# Designing a nanobody against a Devosiaceae DUF3572 protein

The target is a DUF3572 family protein from Devosiaceae, and the sequence used here may be a single domain of it. The binding site is a mostly helical surface that takes in the adjoining loops.

Target sequence: MRRPMRVKLSLMCERNETLVLADAGIDYLASDPGELSLFLGATGYDVQGFRDALGSEELARAVLDYFASNEPVLLAMCANRGISVARFMGCWHANNRTM

The binder is a 120-residue nanobody (VHH), which starts as: QVQLQESGGGLVQAGGSLRLSCAASGSFHDIVAMGWYRQAPGKQRELVAAIFSFGTIAYANSVKGRFTISRDNAANTVYLQMNSLKPEDTAVYYCNVVDLGPGGRPQEYWGQGTQVTVSS

In silico complex, binder last:
């Protein structure tokens, strides 16, 4: 009955990949004041809270969720950062499949 | 009410320098960034440089190494030092303040614009 935990874990995006993609998203937001302000408003972070959360897994997941929910912004970020949209969405889907 | 007072534009020969200033007055809730955008005739407004309240600085690729943004936090004033100017830098330059308003509703404030013209 117990499903192999390795199968469940192998379907999740690795922590390193999640952090790498989130860092790319954060770099994009930190080059676009208007978009950063929309992200902060949507997630409830204030400016200091965002700064304090940099590097955390919680922020990384919030960043991935933001881009996954905003296709035009996702496409722009991926083009800017040289990231495949399929790679980004694959990681996001893997993280959200276990929920 | 918020007011943005821009100064420092003008006509300059290629290779020259200009320094733009923008003094921001009024009530702000939680400033995200202050910066400069520009718009050339027939083109969309584009970010030139921004300085974020958490210290990060962003530049458009076309101005990196030539332009320097700085901020006087006590005076809510942002500066743009523009060196090695090229005719392609000709545009109206706009000061911008992005404030995260009450309830997380972003507010953007814009100056009236200052013309920068770089002759060959």

Residues are numbered sequentially along each chain, not by an antibody scheme. All structures and outcomes here are computed predictions, not experimental measurements.

The site runs from target L29 to R51, with P33, L36, L38, L40, V47 and F50 supplying nonpolar surface. The starting binder meets it with all three of its recognition loops, CDR1, CDR2 and CDR3. Each mutant carries one or more swaps in the binder and is compared with the parent sequence, meaning the best design up to that point.

## 1. D30→L

In short, the prediction for D30→L is much worse. In the parent sequence, this CDR1 aspartate rests against target V47 and hydrogen-bonds to its backbone, while sitting near the like charge of target D46. Leucine removes the charge, but the mutant cannot be placed reliably on the target. A purely hydrophobic side chain may be a poor match for this partly polar spot.

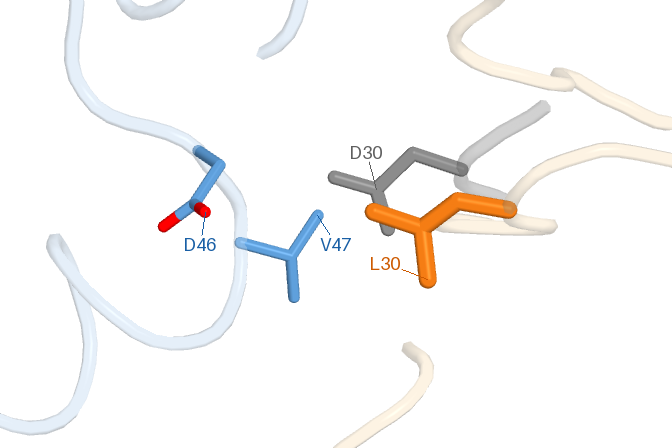
D30→L overlaid on the parent's pose near target D46 and V47, with the old side chain gray, the new one orange and target residues blue. Here and below, any dashes link polar atoms that lie close in one sampled model; some don't hold up in repeat predictions, and the text doesn't count them.

## 2. V32→I

With V32→I, predicted binding drops sharply. The CDR1 valine sits against target L36, S37 and L40, whereas the mutant has no dependable bound structure. Isoleucine keeps the chemistry and adds just one carbon, which suggests there is little spare room against this helix.

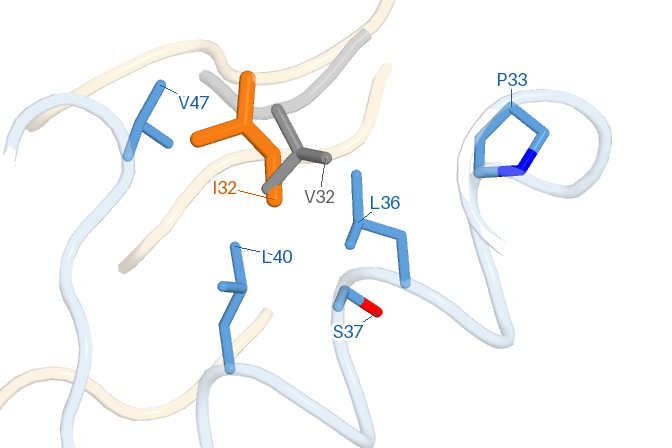
V32→I overlaid on the parent's pose, with target P33, L36, S37, L40 and V47.

## 3. G104→Q

The G104→Q mutant's affinity is estimated to be far lower than that of the parent sequence. The CDR3 glycine only grazes target G41, and no trustworthy arrangement emerges with glutamine. So light a contact explains little, though the long side chain may fit poorly or alter the loop's shape.

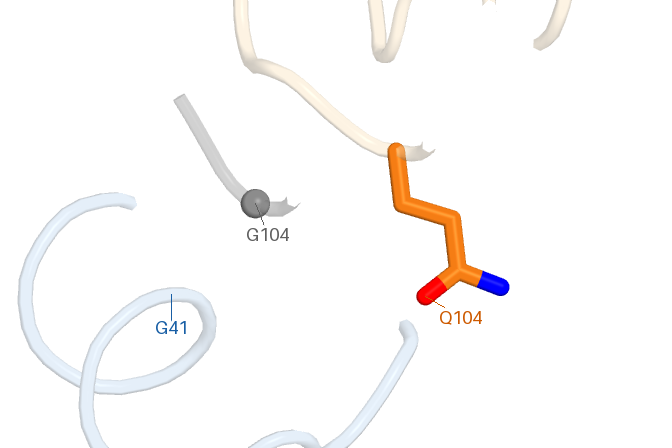
G104→Q superimposed on the parent's pose beside target G41.

## 4. T56→L and P106→T

Consider T56→L with P106→T: the pair is predicted to hurt binding badly. Binder T56, in CDR2, just brushes target A30, while P106, in CDR3, lies against target S37 and L38. The mutant's placement is uncertain. Losing the rigid proline ring could loosen CDR3, but the effects of the two swaps cannot be separated.

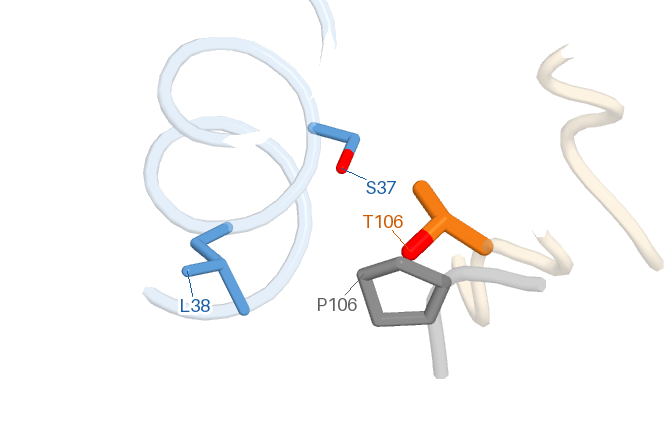
P106→T overlaid on the parent's pose, with target S37 and L38.

## 5. A50→F and L100→Y

The computed verdict on A50→F with L100→Y is much worse. In the parent sequence, binder A50 meets target P33 and binder L100 meets target L40. Both swaps put aromatic rings where smaller aliphatic groups already make contact, and no convincing complex results. Crowding is plausible at either position.

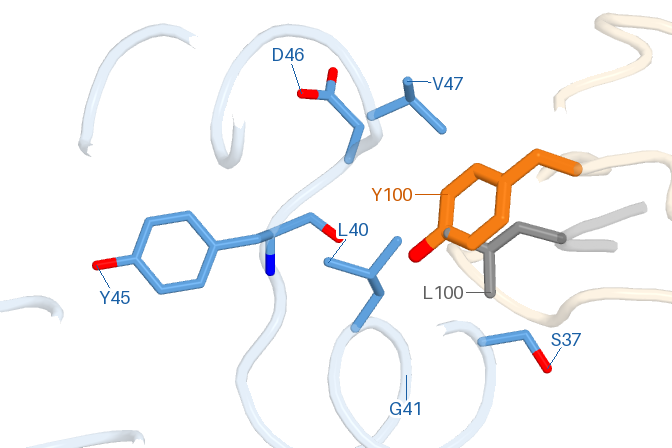
L100→Y set on the parent's pose, with target S37, L40, G41, Y45, D46 and V47.

## 6. A50→F and T56→I

With A50→F and T56→I together, modelled binding falls steeply. The swaps alter the CDR2 contact with target P33 and the glancing one with target A30, leaving the binding geometry unresolved. Phenylalanine at binder position 50 is shared with the previous mutant, which casts suspicion on it without isolating it.

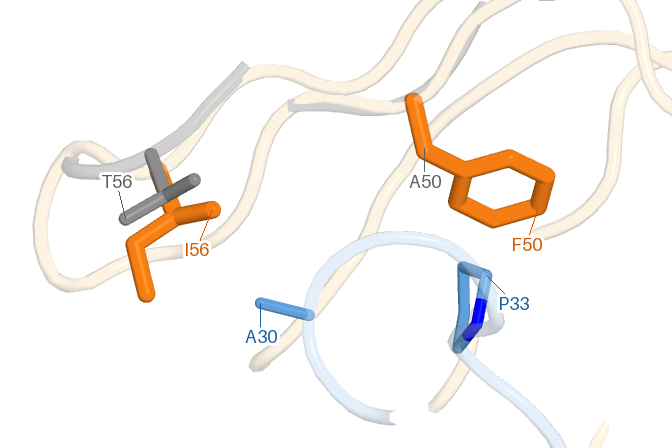
T56→I and A50→F overlaid on the parent's pose near target A30 and P33.

## 7. P106→E

The estimated affinity of the P106→E mutant is far below that of the parent sequence. Proline offers a compact, nonpolar ring to target S37 and L38 and restrains the CDR3 backbone. Glutamate is flexible and charged, and either property could explain why this mutant finds no clear position on the target.

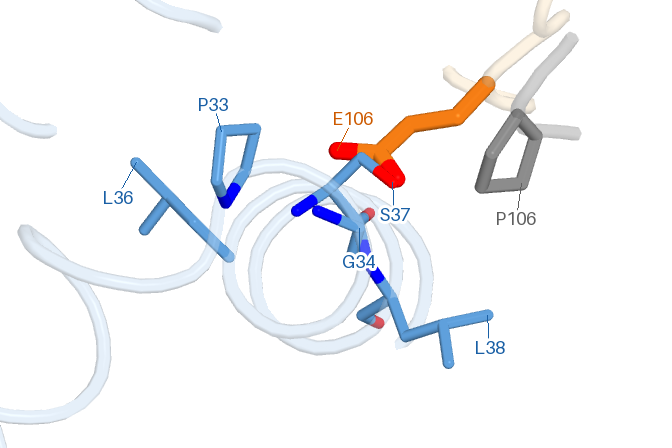
P106→E superimposed on the parent's pose, with target P33, G34, L36, S37 and L38.

## 8. A50→Y

Take A50→Y on its own: it is expected to weaken binding greatly. The alanine's methyl group sits against target P33, and with tyrosine there the complex is poorly defined. This single swap supports the idea that the space beside that proline is too tight for an aromatic ring.

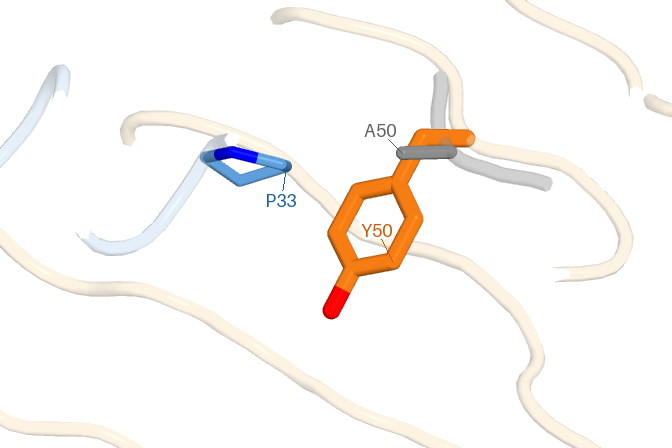
A close view of A50→Y with target P33.

## 9. D30→N

Summed up, the prediction for D30→N is much better. Asparagine keeps the contact with target V47, although the hydrogen bond to its backbone no longer appears. The gain probably comes from removing a negative charge beside target D46. Leucine removes that charge too, so keeping aspartate's shape and polarity seems to matter as well. This mutant replaces the starting design as the parent sequence.

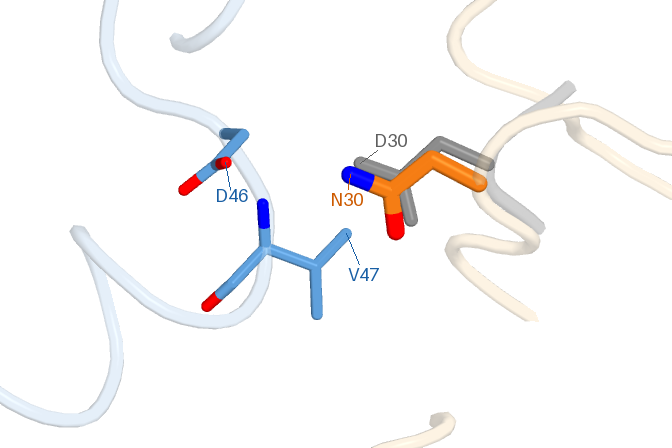
A close view of D30→N with target D46 and V47.

## 10. L100→P and E108→D

With L100→P and E108→D, binding drops heavily in the model. In the current parent sequence, binder L100 lies against target L40 and D46, while binder E108 only skims target G34. The mutant's contacts cannot be read with confidence. Proline may both remove packing and bend CDR3, but the shorter acid at 108 could also contribute.

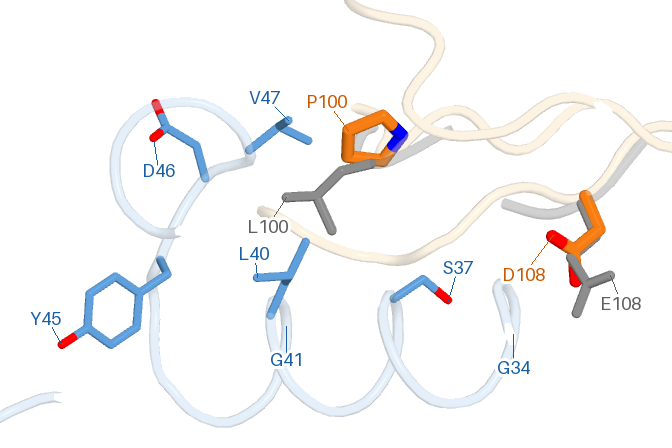
L100→P and E108→D overlaid on the parent's pose, with target residues including G34, L40 and D46.

## 11. I31→V and G104→N

The mutant with I31→V and G104→N has a higher estimated affinity than the parent sequence. Binder position 31 makes only marginal contact with target V47, before and after. At 104, glycine's faint contact with target G41 gives way to hydrogen bonds from asparagine to the backbone of target L40 and Y45.

These bonds are the likelier source of the gain, though the paired swaps leave that unproven. Asparagine's short amide may line up with the backbone in a way that glutamine's longer one does not. Both swaps join N30 in the parent sequence.

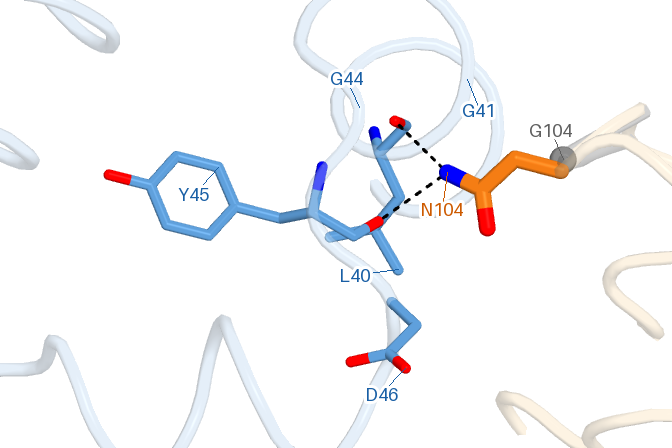
A close view of G104→N with target L40, G41, G44, Y45 and D46.

## 12. S53→D

Turning to S53→D, this swap is predicted to hurt binding. The CDR2 serine hardly reaches target V47, whereas aspartate presses against it. More contact need not help: placing a charged group on a hydrophobic side chain probably strips away water without offering a polar partner in return. The parent sequence keeps S53.

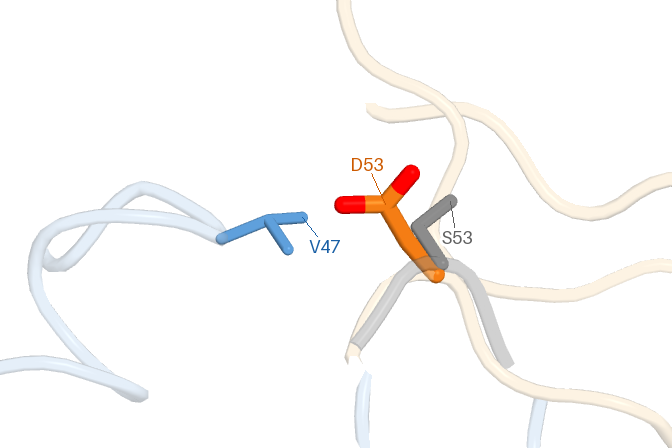
A close view of S53→D beside target V47.

## 13. A50→V and A58→S

In brief, A50→V with A58→S is computed to be much worse. Valine still meets target P33, as alanine does. At binder position 58, firm contact with target S31 becomes a light brush against A30 and S31. The bulkier valine may push the surfaces apart, or serine may pack less well than alanine; this mutant does not distinguish the two.

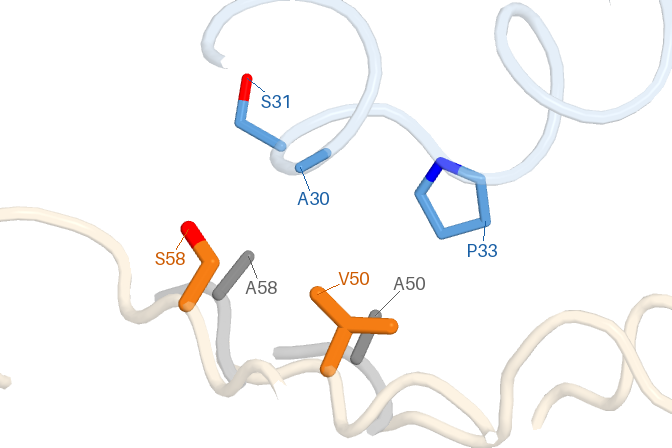
A58→S and A50→V with target A30, S31 and P33.

## 14. F52→M

With F52→M, predicted binding falls a long way. The CDR2 phenylalanine spans target A30, S31, P33 and L36. Methionine loses L36 while keeping the rest. A broad, rigid ring apparently covers this patch better than a flexible chain, even a hydrophobic one.

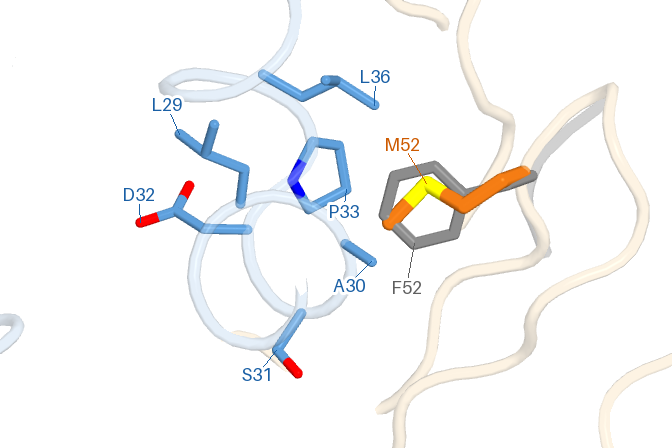
F52→M with target L29, A30, S31, D32, P33 and L36.

## 15. A33→L and F52→W

Affinity for the mutant carrying A33→L and F52→W is estimated to be far lower than for the parent sequence. Binder A33 and F52 both rest on target P33, and enlarging them together yields no reliable bound structure. The space around that proline is probably overfilled, although either swap could be responsible.

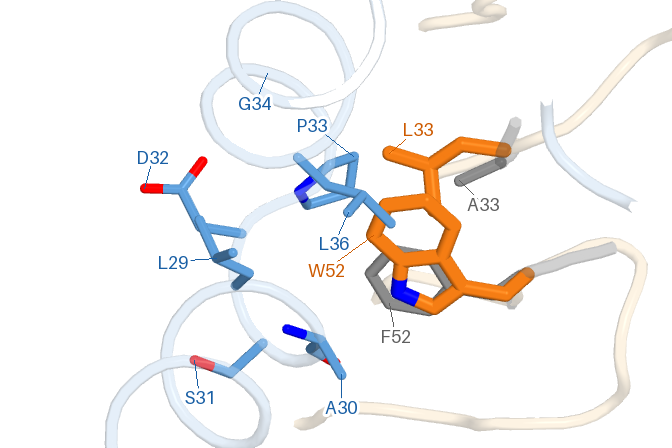
F52→W and A33→L set on the parent's pose, with target residues including A30, S31, P33 and L36.

## 16. P106→E

Consider P106→E again, now alongside N30, V31 and N104: it is predicted to damage binding severely. In this parent sequence the proline contacts target G41 as well as S37 and L38. Glutamate once more leaves the placement in doubt, so the preference for proline over it holds in both backgrounds.

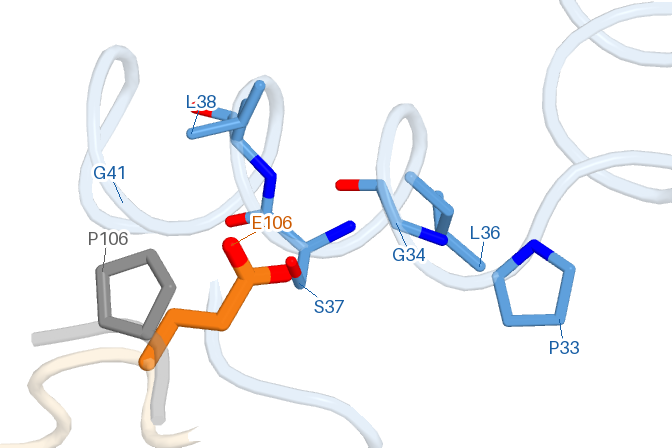
P106→E overlaid on the parent's pose, with target residues including S37, L38 and G41.

## 17. F52→V and A58→S

The modelled result for F52→V with A58→S is, in short, much worse. No well-defined complex emerges. Valine is probably too short to cover the ring's footprint from target A30 to L36, and serine may weaken the contact with target S31. Neither swap can be blamed alone.

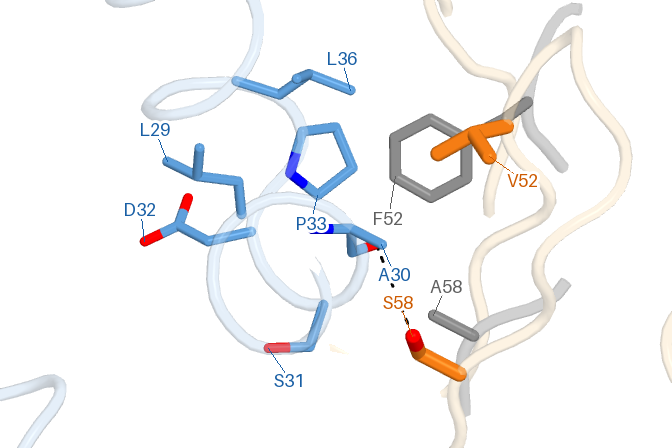
F52→V and A58→S superimposed on the parent's pose, with target residues including A30, S31, P33 and L36.

## 18. N104→A

With N104→A, computed binding drops sharply. The hydrogen bonds to the backbone of target L40 and Y45 disappear, leaving only a slight contact with G41. Because binder V31 is unchanged, this mutant isolates position 104 and supports the inference that the asparagine's amide anchors CDR3.

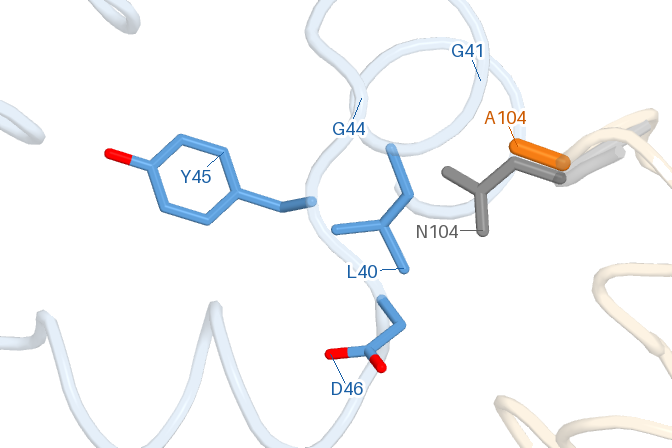
A close view of N104→A with target L40, G41, G44, Y45 and D46.

## The final design

The best design overall is mutant 11, which carries D30→N, I31→V and G104→N. It is predicted to bind far better than the starting design, with moderate confidence in the modelled interface.

Final sequence: QVQLQESGGGLVQAGGSLRLSCAASGSFHNVVAMGWYRQAPGKQRELVAAIFSFGTIAYANSVKGRFTISRDNAANTVYLQMNSLKPEDTAVYYCNVVDLGPGNRPQEYWGQGTQVTVSS

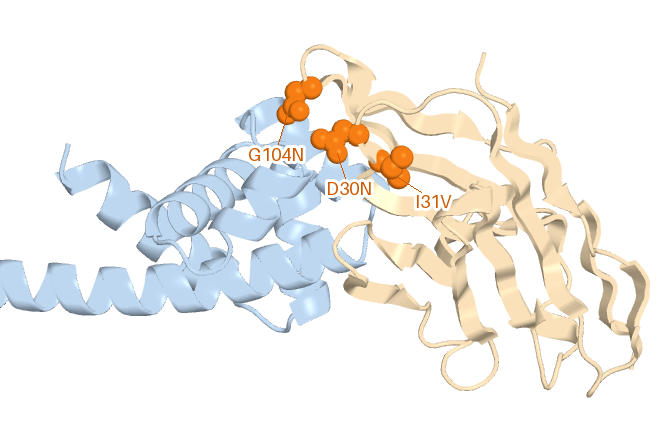
The whole final complex, with the target pale blue, the binder pale orange and the side chains that differ from the start as orange spheres.

## What this target wants from a binder

The predictions favor a closely fitted hydrophobic center. Binder A33, A50, F52 and V98 surround target P33, and the preferred combination is small alanines beside a phenylalanine that also reaches target L36. Binder V32 and L100 cover target L40, A58 meets target S31, and P106 lies along target S37, L38 and G41. Binder F54 adds contact with target L36, F50 and R51, though it and V98 are untested by swaps.

Around that center, the predictions favor short, neutral amides: asparagine at binder position 30, near the acidic target D46, and at 104, where it bonds to the backbone of target L40 and Y45. Binder V31 has no demonstrated benefit of its own.

They disfavor negative charge at binder positions 30, 53 and 106, extra bulk at 32 and 50, leucine at 30, glutamine or alanine at 104, and loss of the phenylalanine ring at 52.